# Fitting a minibinder to the loops of an Alkalihalobacillus phosphatase

This site poses two chemical problems at once. Its loops display aromatic rings, which a binder can cover with nonpolar surface, beside charged and hydrogen-bonding groups, which need polar partners if they are to be buried. The target is a phosphatase from Alkalihalobacillus, and the binder is a helical miniprotein of 65 residues.

Target sequence: MSKTHILFICTGNTCRSPLAEILLKEKAGSQFDVQSAGIYAFPGSPASAGTTEVLEKRNLKADEHLSQALTLDLVDWADVVLTMTESHRQQLISQYPEHEIKTYSLTSFVEEVGDISDPFGGPVEVYEQTAQQLEYLLHKLIKKLT

Starting binder: QRSREEMRRLMQEMWQEAIAEIDRQGGPSPEQQEIMQRMRQVYRNFRGEASLEEFEAAFAEFLAQ

Modelled complex:
Amino acid sequence: MSKTHILFICTGNTCRSPLAEILLKEKAGSQFDVQSAGIYAFPGSPASAGTTEVLEKRNLKADEHLSQALTLDLVDWADVVLTMTESHRQQLISQYPEHEIKTYSLTSFVEEVGDISDPFGGPVEVYEQTAQQLEYLLHKLIKKLT
Amino acid sequence: QRSREEMRRLMQEMWQEAIAEIDRQGGPSPEQQEIMQRMRQVYRNFRGEASLEEFEAAFAEFLAQ
């Protein structure tokens, strides 16, 4: 039986969406194939230092992550597209209107409110808050889809 | 003198700042999109210090929008 394909989206694919990808792979990689991309990503960038640090505290590595730009092929590959913010969702649907039905903000998909704020430029404590928020939401995601 | 690796890292850092700005404003303006395309082209066609200087100038233009 094939795994459910999950695509996480943020703007640059260096802070939030790689964090979500790696956390979900750790928590449920037997059930999901997971990728991430950025709407305006600069291809080939490593995960940010803050993202790497909070993952290392969890004994997880980000050293293989390289940012990738959102493409139609990635959206087609996904069974569900989950964005870090509602603004990301609106931007993605504007570019790929035919994929609206599979595209949600992560928070709304799991029946929560709000957005996952960009930790970029903040201290590691802000990245840690983002990681904790994602862990909570990903727990709900796993329960919803399994 | 900066190595190629260091110059590439500096350009990536400026790009991350541009992304943070775009995220705060809910997406790029048409002018910002054009500038970002130019920044990508400069990075792709990297030629050393001149490319870094060109990238820095484009980033300053981006911030002025």

Every structure and outcome here is a computed prediction, and none has been tested at the bench.

At the start, the binder's first helix runs past target F42, Y40, T11 and F120 and brings binder D23 up to target R16 and H88. The following loop meets target Y40, and the second helix lies against target F42. Each trial modifies the best design so far, which we call the parent sequence, and is compared with it.

## Trial 1: Q12->E

Q12->E leaves predicted binding essentially unchanged. Binder Q12, in the first helix, only grazes target F42, G44, S45 and P46, and glutamate keeps just a faint contact with S45. A side chain so lightly engaged can apparently take a charge at little cost. The parent sequence stays.

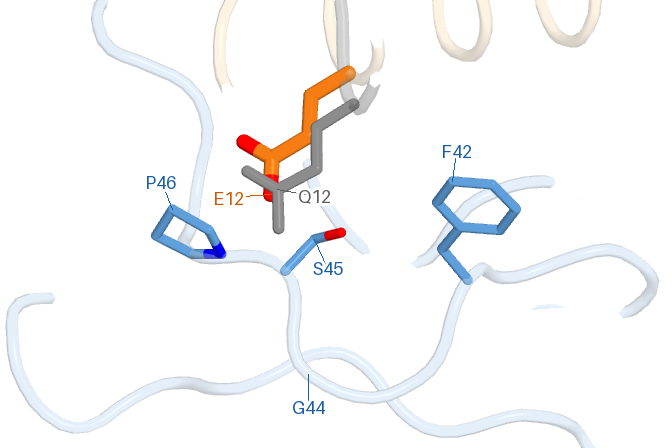
Q12->E beside target F42, G44, S45 and P46, with the old side chain gray, the new one orange and target residues blue. The close-ups each come from a single predicted structure, whose polar contacts are dashed; a bond that most other predictions lack is treated as absent in the text.

## Trial 2: Q16->M and D23->N

Together, Q16->M and D23->N give a large predicted loss. Both sit in the first helix. Binder Q16 hydrogen-bonds to target T14 and leans on F120, while binder D23 hydrogen-bonds to target T11 and H88 and forms a salt bridge with R16, despite the like charge of target D118 nearby.

The variant cannot be placed reliably, so we have no new contacts to read. Asparagine has nearly the shape of aspartate but lacks the charge for a salt bridge, and methionine gives up glutamine's amide. Either could matter, and neither is kept.

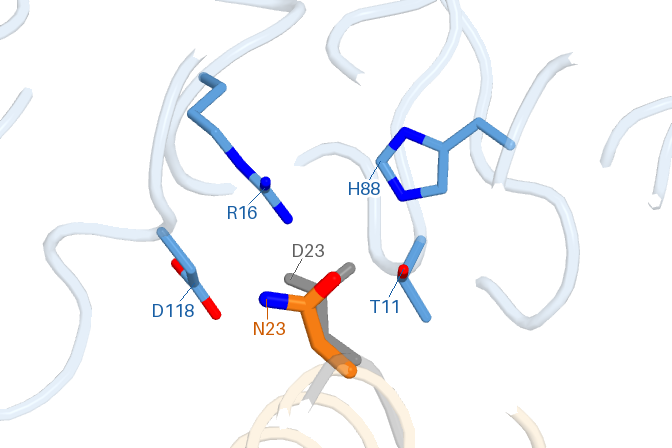
D23->N, overlaid on the parent pose, with target T11, R16, H88 and D118.

## Trial 3: R40->L

R40->L brings a clear predicted gain. Binder R40, in the second helix, rests against target F42, and leucine does the same. Arginine can offer a ring its aliphatic stem, but it is flexible and carries a charge that needs solvating. Leucine probably provides that nonpolar surface more cheaply. L40 enters the parent sequence.

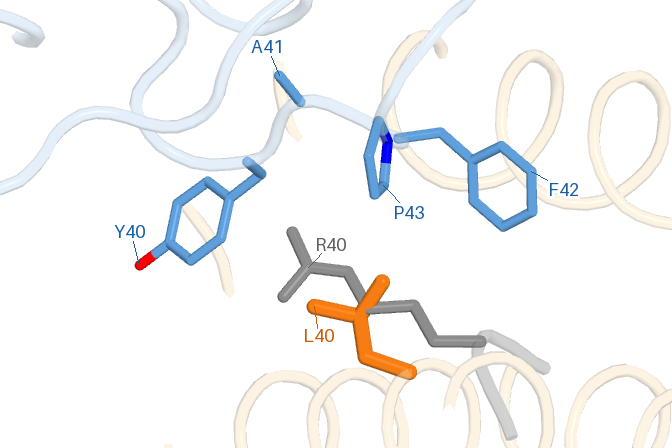
R40->L with target Y40, A41, F42 and P43.

## Trial 4: Y43->I and E49->Q

With Y43->I and E49->Q, predicted binding is stronger. Binder position 43, in the second helix, contacts target F42 as either tyrosine or isoleucine. Position 49, in the third helix, has no lasting contact with the target before or after.

The packing around target F42 shifts, with binder R8 and M11 moving in as L40 and F55 drop away. A smaller residue at 43 may let the ring settle nearer the first helix, though the charge removed at 49 could also contribute. Both substitutions are carried forward.

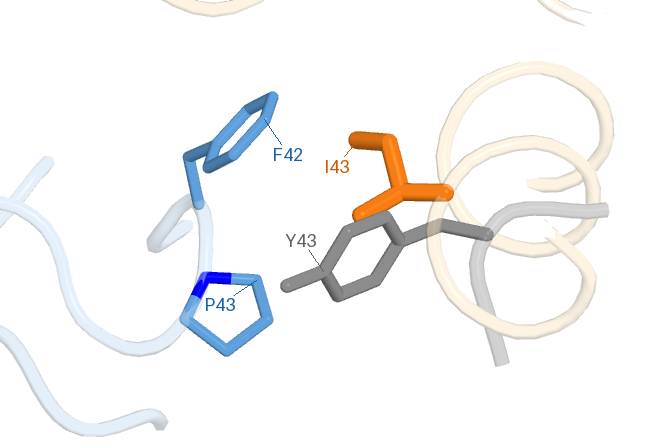
Y43->I with target F42 and P43.

## Trial 5: I22->A and D23->G

Predicted binding falls sharply with I22->A and D23->G. In the first helix, binder I22 lies against target T11 and Y40, next to the polar network of D23. The variant has no dependable placement. The pair strips away both a hydrophobic contact and a carboxylate, and glycine may also loosen the helix, so the cause cannot be narrowed down. The parent sequence is retained.

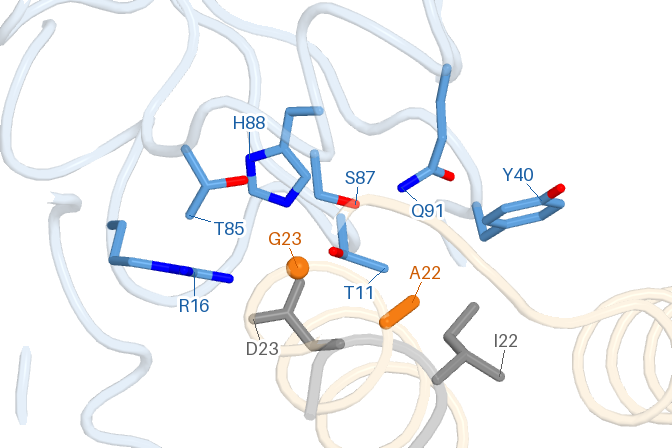
I22->A and D23->G, overlaid on the parent pose, with target T11, R16, Y40, H88 and their neighbors.

## Trial 6: R8->K and W15->Y

R8->K with W15->Y gives a predicted loss. In the first helix, binder R8 lies on target F42 and hydrogen-bonds to the backbone of P43, whereas lysine loses the bond and only skims the ring. Tyrosine at binder position 15 preserves tryptophan's hydrogen bond to the target Y40 backbone and its contacts with Y40 and F42.

Binder E17 and I19 pick up contacts with target F120 and G12, respectively, but these evidently do not compensate. Losing the flat guanidinium group is a plausible cause, as is the smaller ring. Neither substitution is adopted.

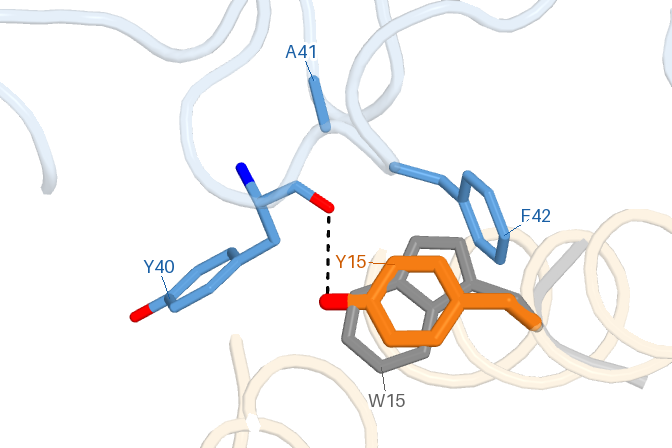
W15->Y with target Y40, A41 and F42.

## Trial 7: M11->K and Q12->M

M11->K and Q12->M, neighbors in the first helix, make predicted binding much weaker. Binder M11 covers part of target F42, but lysine finds no stable contact, perhaps because its charge favors water. Methionine at 12 still touches F42 but cannot make the hydrogen bond that Q12 has with target S45 in this parent sequence. Each substitution gives something up, and both are dropped.

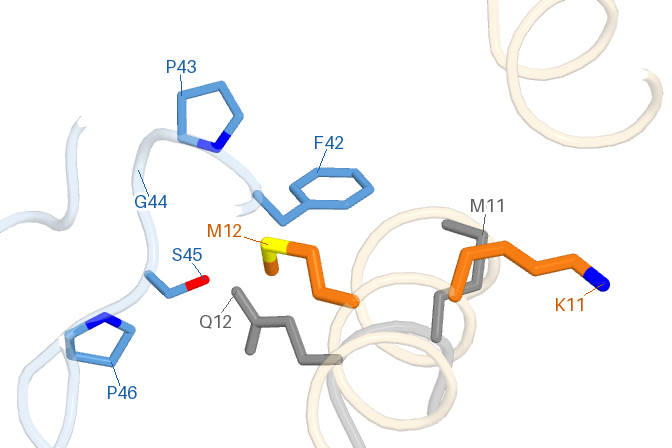
M11->K and Q12->M along target F42, P43, G44, S45 and P46.

## Trial 8: I19->A and I43->Q

I19->A and I43->Q produce a large predicted gain. Binder I19, in the first helix, presses on target T11, while alanine only brushes T11 and Y40. In the second helix, glutamine at 43 maintains isoleucine's contact with target F42.

Elsewhere, binder W15 gains packing with target A41, Q12 with S45 and L40 with F42, while binder R8 leaves F42 and M36 leaves Y40. Less bulk at 19 may let the helix seat more comfortably, but the contacts do not separate this from the effect of Q43. Both join the parent sequence.

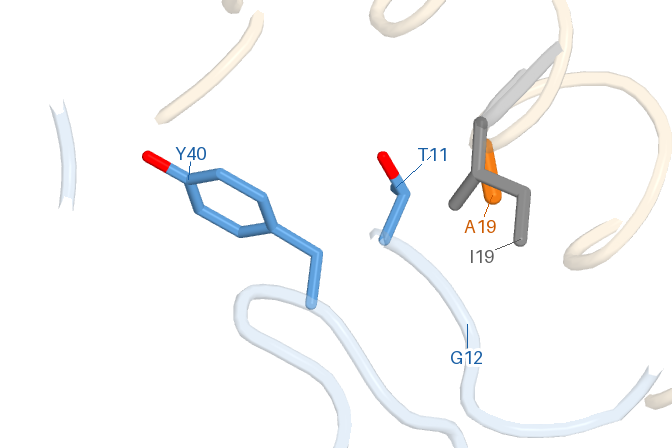
I19->A with target T11, G12 and Y40.

## Trial 9: D23->S and P28->V

The combination of D23->S and P28->V is a large predicted loss. Binder D23 still engages target T11, R16 and H88, and binder P28, in the loop after the first helix, sits against target Y40. No trustworthy pose emerges for the variant. Serine is short and cannot form the salt bridge, while valine removes proline's restraint on the loop, so either could unseat this end of the binder. The pair is discarded.

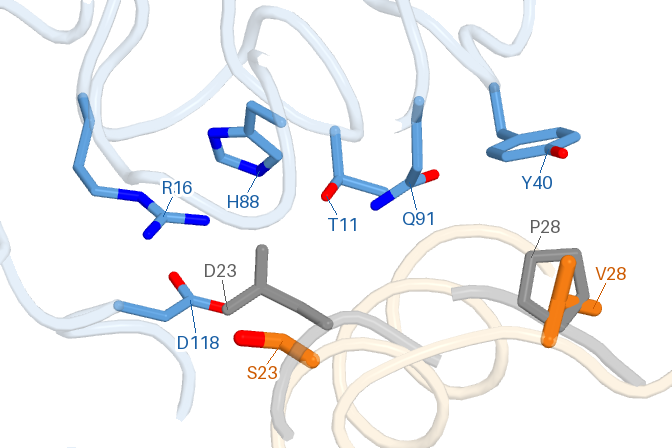
D23->S and P28->V, overlaid on the parent pose, with target T11, R16, Y40, H88, Q91 and D118.

## Trial 10: Q12->F and Q33->F

Predicted binding is weaker with Q12->F and Q33->F. In the first helix, binder Q12 touches target F42 and S45, and phenylalanine keeps only F42. In the second helix, phenylalanine at 33 turns glutamine's glancing contact with target Y40 into real packing. Adding rings beside the target's rings is therefore not enough, possibly because S45 prefers a polar neighbor. The parent sequence keeps both glutamines.

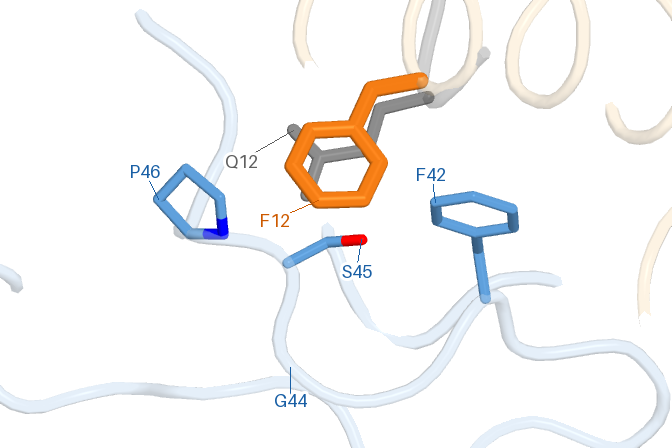
Q12->F with target F42, G44, S45 and P46.

## Trial 11: Q33->H and Q43->M

Q33->H and Q43->M, both in the second helix, weaken predicted binding greatly. Locally they look attractive. Binder H33 hydrogen-bonds to target Y40, which glutamine scarcely reached, and touches Q95, while binder M43 contacts target P43 as well as F42. Binder R8, Q12 and P28 also gain contacts with target F42, S45 and Q91, respectively.

However, binder D23 loses its hydrogen bond to target H88, and binder L40 and F55 come off F42. The new contacts may come at the price of shifting the binder away from more valuable ones. Neither substitution is kept.

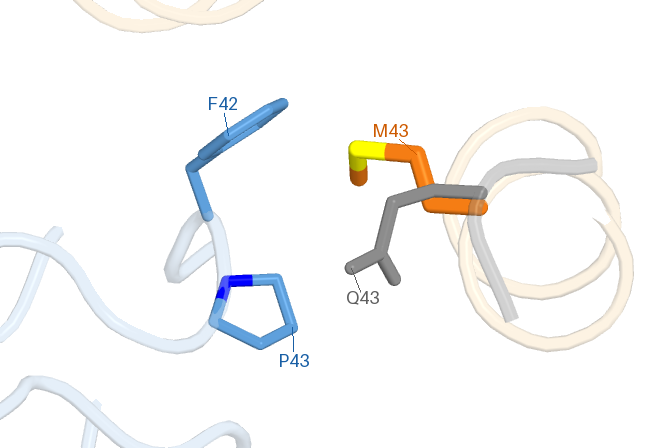
Q43->M with target F42 and P43, the parent binder overlaid on the variant's pose.

## Trial 12: I22->E and Q33->H

A large predicted loss follows I22->E and Q33->H. Binder I22 normally fits against target T11 and Y40, with Q33 at the fringe of Y40, but the variant's position on the target is uncertain. Since H33 was compatible with a defined pose in trial 11, suspicion falls on the glutamate, which puts a charge in a nonpolar contact right beside binder D23. The parent sequence is unchanged.

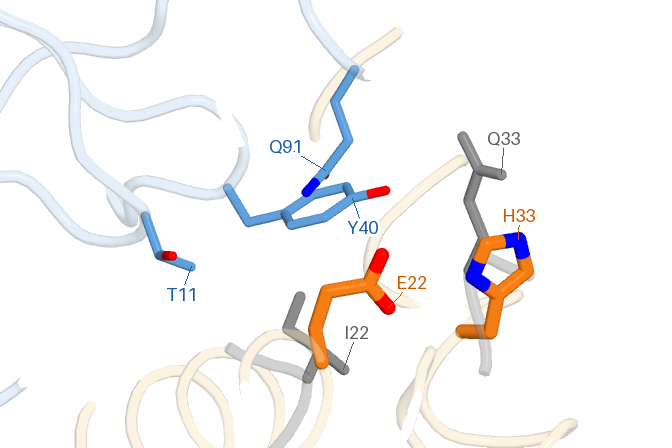
I22->E and Q33->H with target T11, Y40 and Q91.

## Trial 13: M11->L and Q43->F

With M11->L and Q43->F, predicted binding is far weaker. Binder M11 and Q43 meet target F42 from the first and second helices. Leucine, shorter and branched, hardly reaches the ring, while phenylalanine stays in contact. Lost reach at 11 or crowding at 43 could be responsible, though the contacts do little to explain so large an effect. Both are set aside.

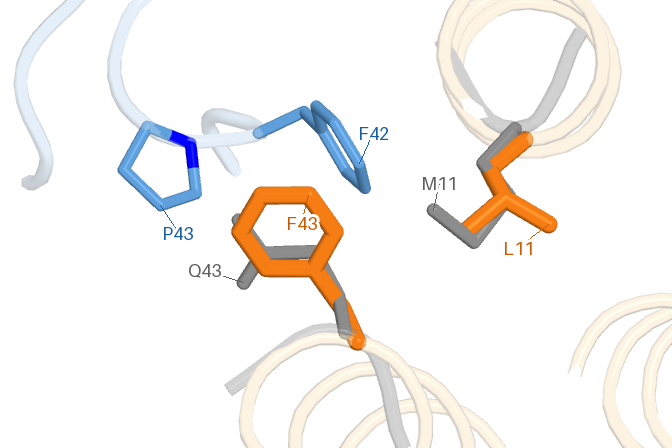
M11->L and Q43->F with target F42 and P43.

## Trial 14: Q16->F and D23->I

Q16->F and D23->I cause a steep predicted loss. In the parent sequence, binder Q16 lies against target F120 and binder D23 holds its polar network, whereas the variant has no well-defined pose. Isoleucine offers nothing to the polar groups of target T11, R16 and H88, and a ring at binder position 16 may be too bulky. Neither goes forward.

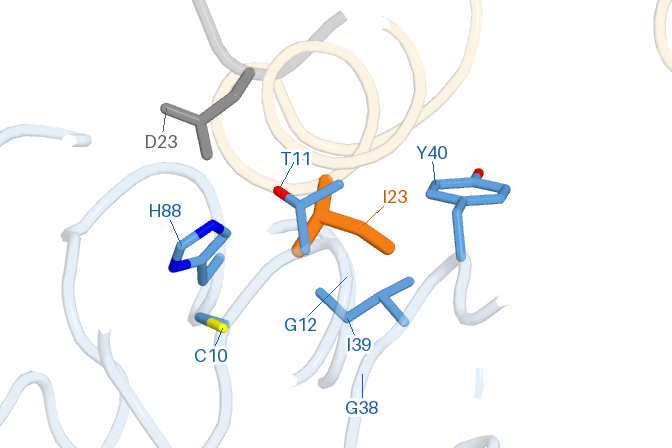
D23->I, overlaid on the parent pose, with target C10, T11, G12, Y40, H88 and their neighbors.

## Trial 15: A20->M and G26->I

Predicted binding drops heavily with A20->M and G26->I. Binder A20, in the first helix, sits against target F120, and the backbone of G26, in the following loop, hydrogen-bonds to target S87. The variant cannot be docked with any certainty. Methionine may not fit where a methyl group did, and isoleucine may resist a loop shape that glycine allows. The small residues stay.

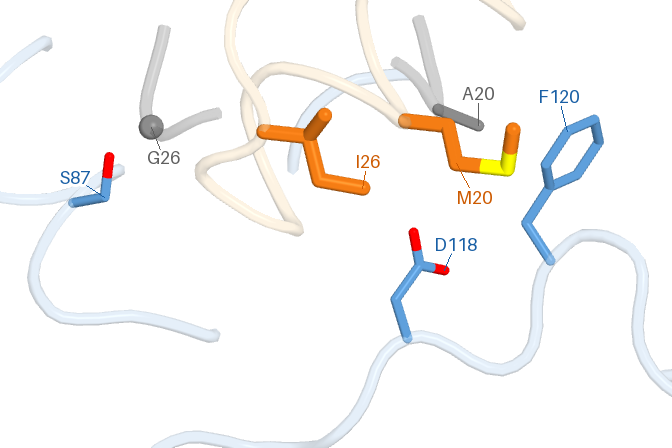
A20->M and G26->I, overlaid on the parent pose, with target S87, D118 and F120.

## Trial 16: L40->D

L40->D alone gives a large predicted loss. Binder L40 lies against target F42, but aspartate makes no lasting contact, and binder Q43 loses the ring too. New contacts from binder M36 to target Y40 and binder F55 to target P43 do not make up for it.

The predicted order at this position is leucine, then arginine, then aspartate, albeit across different parent sequences. That fits a need for nonpolar surface, which leucine supplies well, arginine partly and aspartate hardly at all. L40 remains.

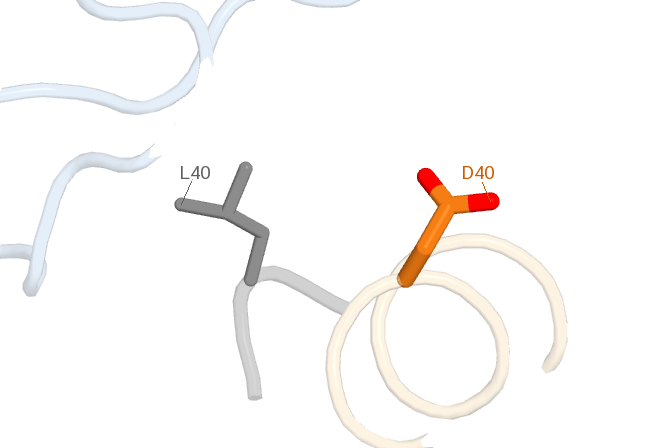
L40->D, with the parent binder overlaid on the variant's pose and no target residue near enough to be drawn.

## The resulting design

The best design is the one from trial 8, which differs from the start by I19->A, R40->L, Y43->Q and E49->Q. Its predicted binding is much stronger than the starting design's, and its interface is modelled with confidence.

Final binder: QRSREEMRRLMQEMWQEAAAEIDRQGGPSPEQQEIMQRMLQVQRNFRGQASLEEFEAAFAEFLAQ

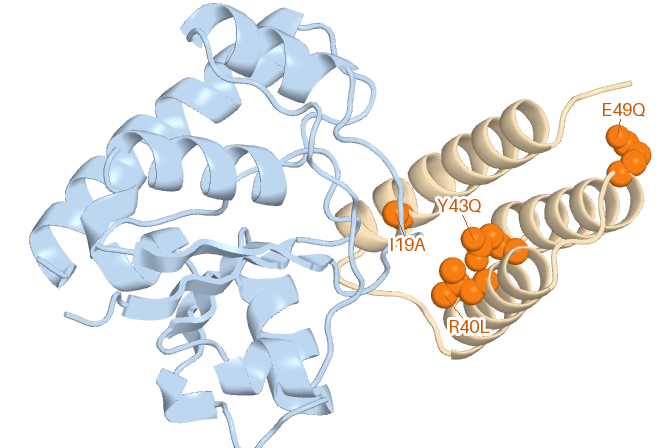
The whole final complex, with the target pale blue, the binder pale orange and side chains that differ from the start as orange spheres.

## What this target wants from a binder

The predictions favor enclosing target F42 with binder M11, Q12, W15, L40, Q43 and F55. The clearest evidence is for a nonpolar side chain such as leucine at binder position 40, and against aspartate there. W15 also bonds to the target Y40 backbone, and R8 to that of target P43.

At the other end of the first helix, they favor aspartate at 23, facing target T11, R16 and H88, with hydrophobic I22 and P28 against target Y40. Every variant lacking D23 loses a reliable pose, although each carries a second substitution.

The remaining preferences also rest on paired changes. They point to small residues at binder positions 19, 20 and 26, methionine at 11, and glutamine at 16 and 43, with glutamine or glutamate at 12. The models argue against neutralizing position 23, putting charge at 11 or 22, and adding bulk near target F42 or F120 simply to make another contact.